# Side-chain substitutions in a nanobody against a SnoaL-like protein

The starting design is a 116-residue nanobody modelled against a SnoaL-like domain-containing protein from Flavobacteriaceae. All structures and effects on binding here come from computer prediction, not measurement.

Target sequence: MEDFKKIWNDWCESWTITNNTEREQELQKFIAEDFKYTDPLQAVNGRAQISDYIGQFQEQFPGTTFVPTKILSHHDRYLIKWDMLNEKNEVVDDGTSFALVEDNRLKDITGFFDVENYPNL

Starting nanobody: EVQLVESGGGLVQAGGSLRLSCAASGSLIMFSTVGWYRQAPGKQRVVVASIKPDGSTKYSNSVKGRFTISRDNAKNTVYLQMNSLKPEDTAVYYCWLKIVFGGEYWGQGTQVTVSS

Predicted starting complex, target first:
Amino acid sequence: MEDFKKIWNDWCESWTITNNTEREQELQKFIAEDFKYTDPLQAVNGRAQISDYIGQFQEQFPGTTFVPTKILSHHDRYLIKWDMLNEKNEVVDDGTSFALVEDNRLKDITGFFDVENYPNL
Amino acid sequence: EVQLVESGGGLVQAGGSLRLSCAASGSLIMFSTVGWYRQAPGKQRVVVASIKPDGSTKYSNSVKGRFTISRDNAKNTVYLQMNSLKPEDTAVYYCWLKIVFGGEYWGQGTQVTVSS
């Protein structure tokens, strides 16, 4: 659990690194080479693609951070509840991620948060 | 500022086809649910189709099987392919965009007129 909390903190901090090359270099320290990331907006594979996706996210939501509020785990599987904070550190949304760890590296992250399809359909 | 530009409207005979486009600024389509609404003269604006960032779609019963919504994230554009058009499809069609974690925006509208 303590090892995972450090990995998850490093993962959350990678979403604040604005230089794409620097971000990818930090990510390679704790994500697998064949890392898979999926959320309601995008599915990407590998270190370069996730670094690029984070950069696109930062362009749209500058100054955004993610803070874990609860971590549950069993059998090297992790469920993380998190808050999304704006640049003023106000909570503006929340979500849940499922993470797999292999060889002390993040192997797979699946994020879940609401995306309304359409309110009157 | 978010800008939505609709195009592709016009006059068409019943049974014909039109393709509407909605181009958005920046990379907004990637982070948004997008839909098409229409408003016939004297009627309320109603939804006809929507598409989520993951590609999942929904349609009103009145257009199912005739209209197809699609997205192209690389071009930051959403399309509405309208086939087998009927006079009752005559309306101003509006692009609608809801940014995940953000606000919603409307285009100016494009007129579609279907003659009998």

Numbering runs sequentially along each chain, without an antibody scheme.

In the binder's CDR1, Met30 and Phe31 lie against the target helix carrying Tyr53 and Gln56. CDR3 residues Ile99, Val100 and Phe101 cover a largely hydrophobic target patch that includes Leu41, Phe61, Met84 and Phe113. CDR2, Thr33, Trp96 and the framework meet the target's C-terminal stretch, from Val115 to Leu121.

Each variant is built on and compared with the reference, the best design so far.

## F31L

Comment on whether F31L in CDR1 is predicted to favour or disfavour binding.

Result: It strongly disfavours predicted binding. The binder's Phe31 rests against target Leu41, Tyr53, Gln56, Phe57, Gln60 and Phe61. With leucine, no reliable pose emerges. A smaller, branched side chain probably cannot replace a flat ring in this aromatic-rich site.

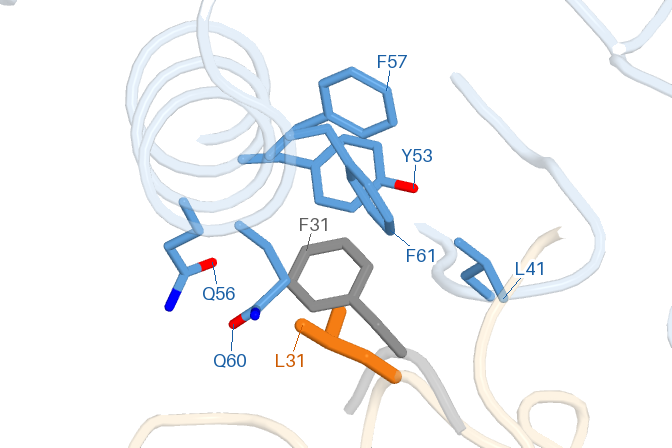
F31L laid onto the earlier design's pose near Leu41, Tyr53, Phe57 and Phe61, with the old side chain gray, the new one orange and target residues blue. These views use one predicted model apiece and draw its polar contacts as dashes; the text follows the consensus of the predictions, so the two can differ.

## S50G

Does S50G in CDR2 strengthen predicted binding?

Result: Yes, predicted binding strengthens. Ser50 hydrogen-bonds to target Asn117, whereas glycine only grazes Tyr118. Binder Thr33 and Lys58 now meet Tyr118 as Tyr37 leaves it, and Trp96 reaches target Pro119. Removing the side chain may let the target's tail settle more comfortably. S50G enters the reference.

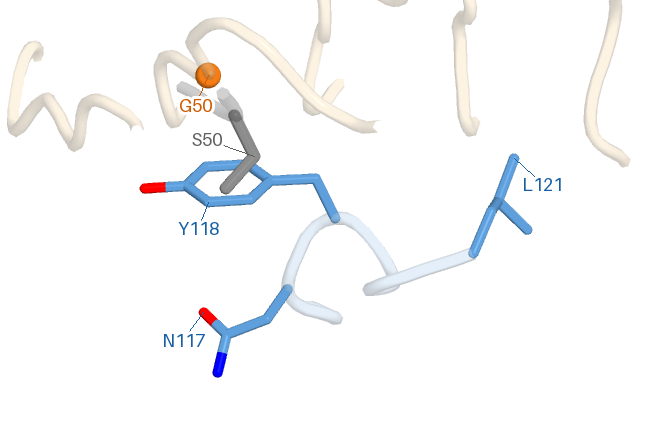
S50G beside target Asn117, Tyr118 and Leu121.

## K52L

Would K52L in CDR2 be expected to make the binder worse or better?

Result: Better, by prediction. Lys52 hydrogen-bonds to target Asn117 and leans on Tyr118, which leucine merely brushes. Binder Thr33 loses its bond to the target's Glu116 backbone, and Lys58 leaves Tyr118. However, binder Ser27 and the Leu28 backbone gain hydrogen bonds to target Gln60, so the benefit may come from a better-seated CDR1. K52L is kept.

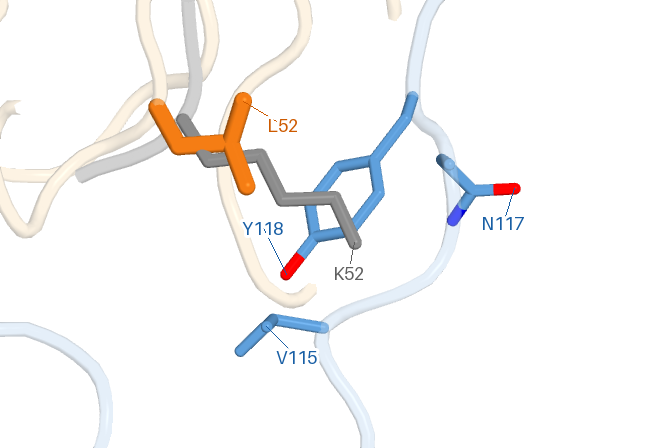
K52L near target Val115, Asn117 and Tyr118.

## T33V/P53Y/F101W

Comment on the predicted effect of T33V/P53Y/F101W, one substitution in each CDR.

Result: The combination favours predicted binding. Val33 keeps threonine's contact with target Tyr118 but not Pro119. The binder's new Tyr53 touches target Val115 as well as proline's partner, Leu41. Trp101 retains phenylalanine's contacts with target Phe61, Met84, Asp93 and Phe113, adds Leu41 and Phe57, and hydrogen-bonds to Asp93.

An indole suits a hydrophobic site with an acidic residue, since it offers a broad face and an NH donor. Still, no substitution can be credited alone. All three join the reference.

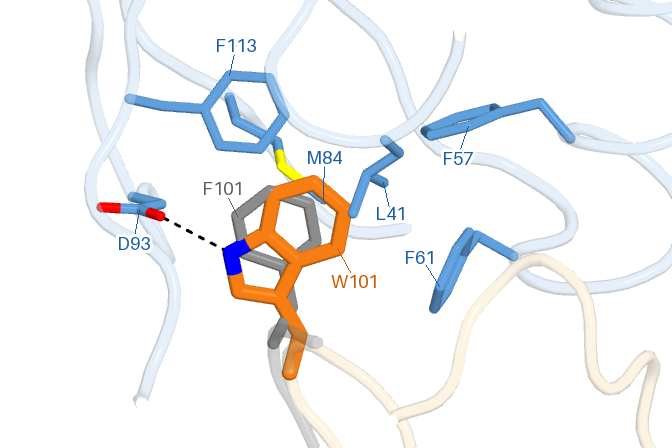
F101W among target Leu41, Phe57, Phe61, Met84, Asp93 and Phe113.

## F31R

Is F31R expected to strengthen binding?

Result: No, predicted binding gets much weaker. The contacts of Phe31 give way to a complex with no dependable pose. Arginine is long enough, but its charge is probably costly beside target Leu41, Phe57 and Phe61.

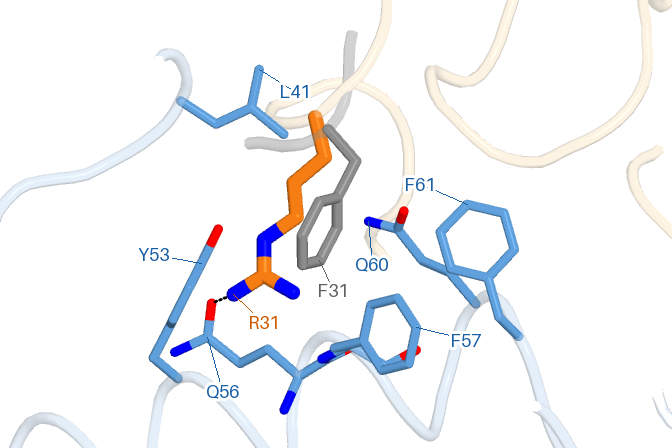
F31R with target Leu41, Tyr53, Phe57 and Phe61.

## V33Y

Hypothetically, would V33Y in CDR1 make the binder worse or better?

Result: Worse, according to the prediction. Val33 touches only target Tyr118. Tyrosine also reaches Glu116 and Asn117 and hydrogen-bonds to the Glu116 backbone, but binder Val100 loses target Phe61. The bulkier residue may gain its local contacts at the expense of the fit elsewhere.

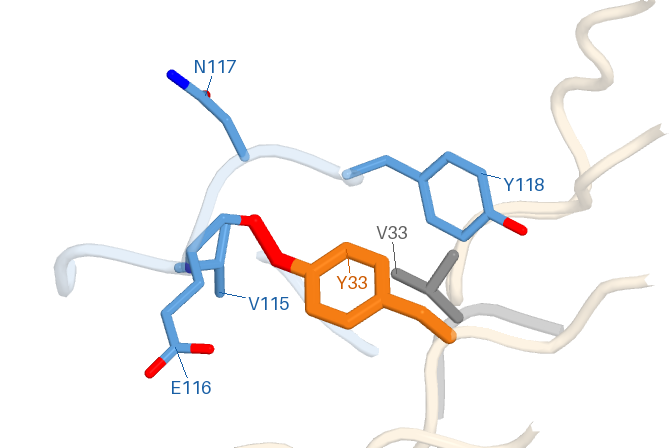
V33Y beside target Glu116, Asn117 and Tyr118.

## Y53I

Comment on whether Y53I in the binder's CDR2 should favour or disfavour binding.

Result: It disfavours modelled binding. Isoleucine keeps tyrosine's contacts with target Leu41 and Val115, and its backbone adds a hydrogen bond to Asn117. Binder Val100 again parts from target Phe61. Tyrosine may cover this surface better, though the contacts do not settle the matter.

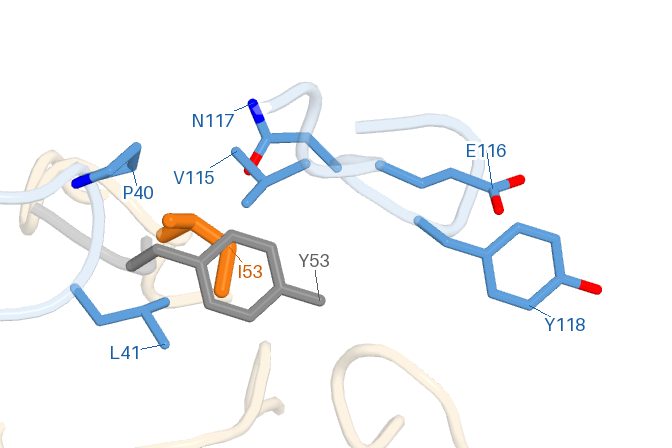
Y53I near target Leu41, Val115 and Asn117.

## M30Q/F31Y/V100I

Does M30Q/F31Y/V100I strengthen predicted binding?

Result: No, predicted binding weakens greatly. In the reference, Met30 lies on target Tyr53 and Gln56, Phe31 occupies its aromatic site, and Val100 touches target Leu41 and Phe61. The variant has no trustworthy pose. Added polarity in CDR1 or added bulk in CDR3 could be responsible, and the effects cannot be separated.

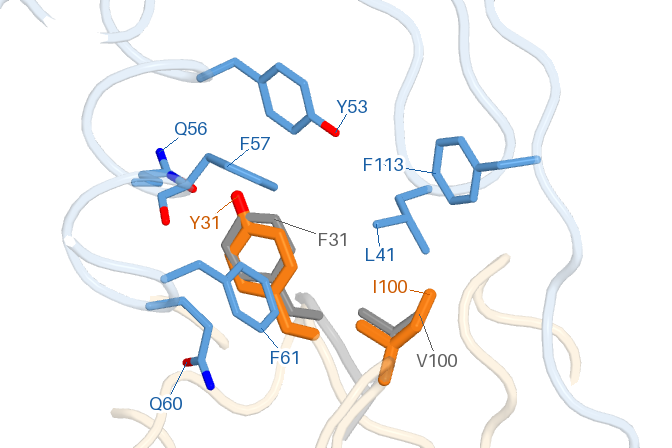
F31Y and V100I with target Leu41, Tyr53, Phe57, Phe61 and Phe113.

## F31M

Would F31M be predicted to make the binder worse or better?

Result: Far worse, in the model. Methionine keeps most of phenylalanine's partners but misses target Leu41. Binder Met30 also loses target Tyr53, and Val100 loses Phe61. Hydrophobicity alone seems insufficient here, perhaps because a flexible chain cannot brace the site as a ring does.

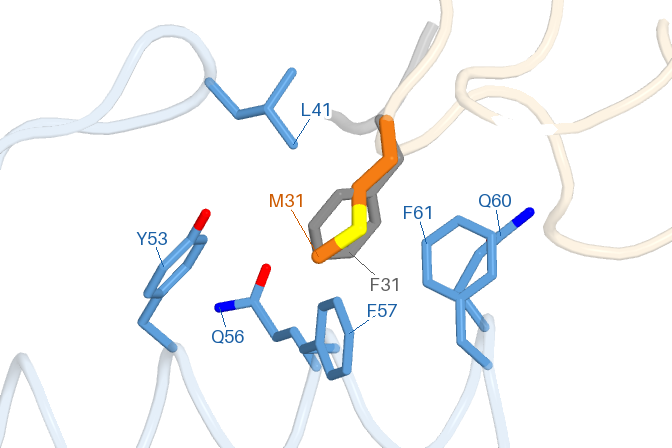
F31M among target Leu41, Tyr53, Phe57 and Phe61.

## L28M/G50R/Y53L

Comment on how L28M/G50R/Y53L is expected to affect binding.

Result: It heavily disfavours predicted binding. Leu28 lies on target Gln56 and Glu59 and bonds to Gln60 through its backbone, whereas Met28 only skims Gln60. Unlike glycine, Arg50 presses on target Tyr118 and bonds to the Pro119 backbone. Leu53 keeps tyrosine's partners, target Leu41 and Val115. Looser CDR1 packing or renewed bulk at position 50 might explain the loss, but neither is isolated.

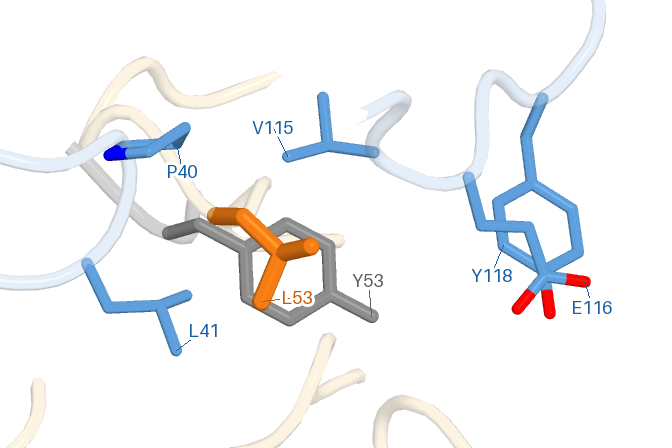
Y53L near target Pro40, Leu41 and Val115.

## L28V

Does L28V in CDR1 strengthen modelled binding?

Result: No, modelled binding gets weaker. Valine touches target Gln60 but gives up leucine's backbone bond to it and the packing on Gln56 and Glu59. Binder Ser27 loses its Gln60 bond too, and Val100 leaves target Phe61. Leucine's length and shape probably help seat the loop along the helix.

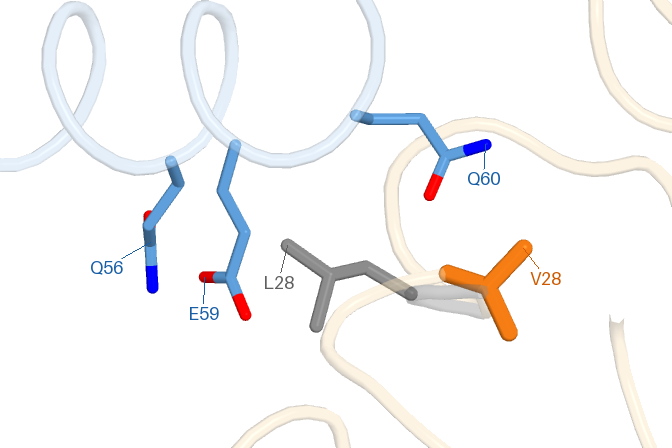
L28V beside target Gln56, Glu59 and Gln60.

## S27Q

Hypothetically, would S27Q in CDR1 make the binder worse or better?

Result: Worse, as computed. Serine and glutamine both hydrogen-bond to target Gln60, while the variant loses the contact between binder Val33 and target Tyr118. A longer side chain may cost more to immobilise for the same bond, but the contacts offer little explanation.

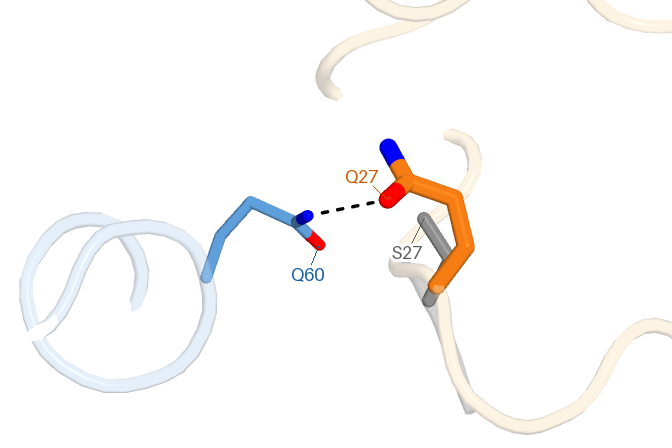
S27Q beside target Gln60.

## F31I

Comment on whether F31I is predicted to favour or disfavour binding.

Result: It strongly disfavours predicted binding. Of phenylalanine's partners, isoleucine retains only a faint contact with target Leu41. The pose shifts, and binder Leu28 loses its hold on target Gln56, Glu59 and Gln60. This suggests that the ring helps position the surrounding loop.

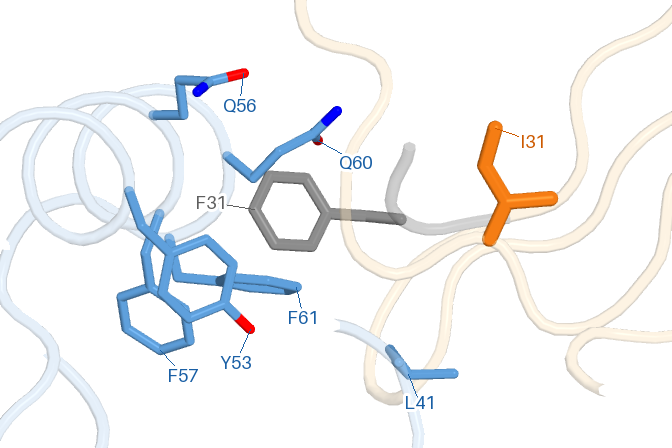
F31I with target Leu41, Tyr53, Phe57 and Phe61.

## I99L

Is I99L in CDR3 expected to strengthen binding?

Result: No, predicted binding gets weaker. Both isomers touch target Phe61, but CDR1 rearranges. Binder Ser27 switches from target Gln60 to Glu59, and Leu28 trades its packing on Gln56 and Glu59 for Gln60. Branching at position 99 may therefore influence how CDR1 meets the helix.

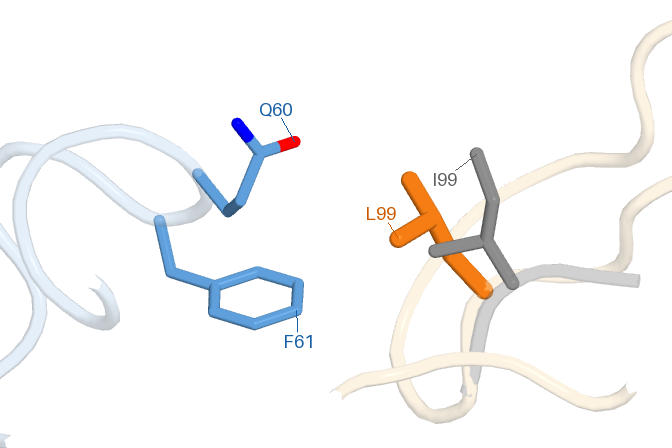
I99L near target Gln60 and Phe61.

## F31W/Y59S/I99V

Would F31W/Y59S/I99V be expected to make the binder worse or better?

Result: Neither, as predicted binding stays about the same. Trp31 keeps all of phenylalanine's partners. Binder Ser59 grazes target Leu121, where tyrosine had no lasting contact, and Val99 leaves target Phe61 and just brushes Gln60. Binder Ser27 and Leu28 lose helix contacts, while Val33 gains target Glu116 and framework Tyr37 and Val47 gain Pro119.

Position 31 thus appears to tolerate a larger nonpolar ring, although gains and losses may be cancelling. The reference is unchanged.

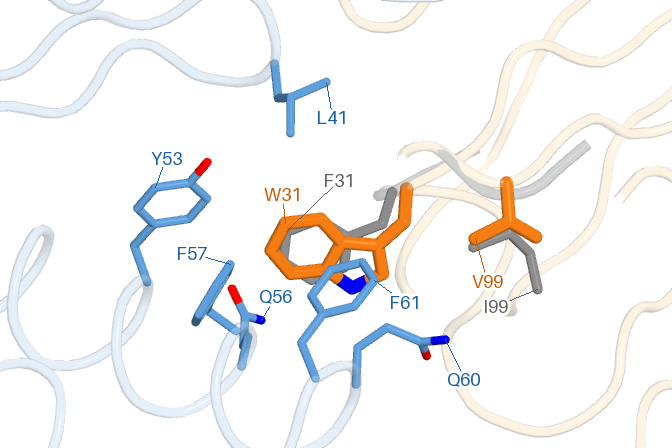
F31W and I99V among target Leu41, Tyr53, Phe57, Gln60 and Phe61.

## S27L/L28A/Y53W

Comment on the predicted effect of S27L/L28A/Y53W.

Result: It greatly disfavours predicted binding. Leu27 cannot make serine's side-chain bond to target Gln60. Ala28 keeps the backbone bond to Gln60 but loses leucine's packing on Gln56 and Glu59. Trp53 adds target Tyr118 to Leu41 and Val115, and binder Met30 gains target Gln42. A weaker grip on the helix is a plausible cause, though the tryptophan may contribute.

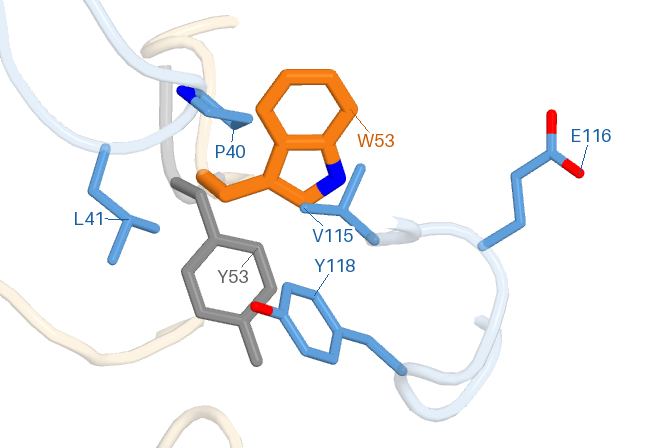
Y53W near target Leu41, Val115 and Tyr118.

## The resulting design

The best design overall carries T33V/S50G/K52L/P53Y/F101W. It is predicted to bind far better than the start, with moderate confidence in the modelled interface.

Final nanobody: EVQLVESGGGLVQAGGSLRLSCAASGSLIMFSVVGWYRQAPGKQRVVVAGILYDGSTKYSNSVKGRFTISRDNAKNTVYLQMNSLKPEDTAVYYCWLKIVWGGEYWGQGTQVTVSS

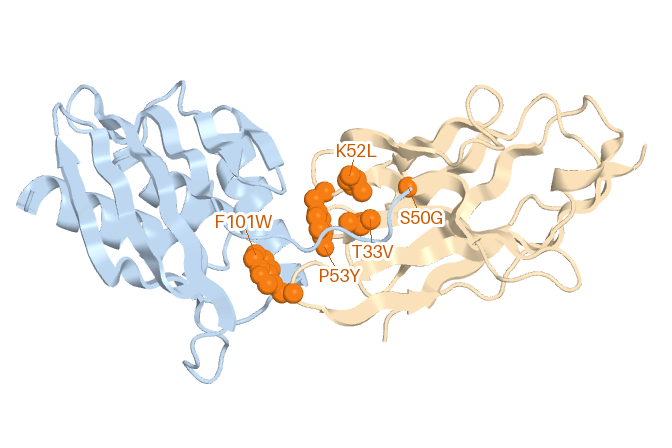
The final complex, with the target pale blue, the binder pale orange and side chains that differ from the start as orange spheres.

## What this target wants from a binder

The predictions favour an aromatic ring at binder position 31, between target Leu41 and the helix bearing Tyr53 and Phe57. Phenylalanine is best supported, and tryptophan is tolerated in one combination. Along that helix, they favour Ser27 bonding to target Gln60 and Leu28 covering Gln56 and Glu59, with Met30 alongside.

In CDR3, the favoured arrangement places Ile99 and Val100 against target Phe61, with Trp101 in the hydrophobic patch, bonding to Asp93. The evidence for that tryptophan comes from a combined change.

Toward the target's tail, the predictions favour compact or nonpolar residues: Val33, Gly50 and Leu52. Binder Tyr53 covers target Leu41 and Val115, Trp96 rests on Tyr118 and Pro119, and Lys98 forms a salt bridge with Glu116.

The predictions argue against aliphatic or charged residues at position 31, a bulky ring at 33, a longer side chain at 27 and a shorter one at 28. Extra hydrogen bonds to the tail are no guide to success, since variants that add them can lose predicted binding while variants that shed them can gain it.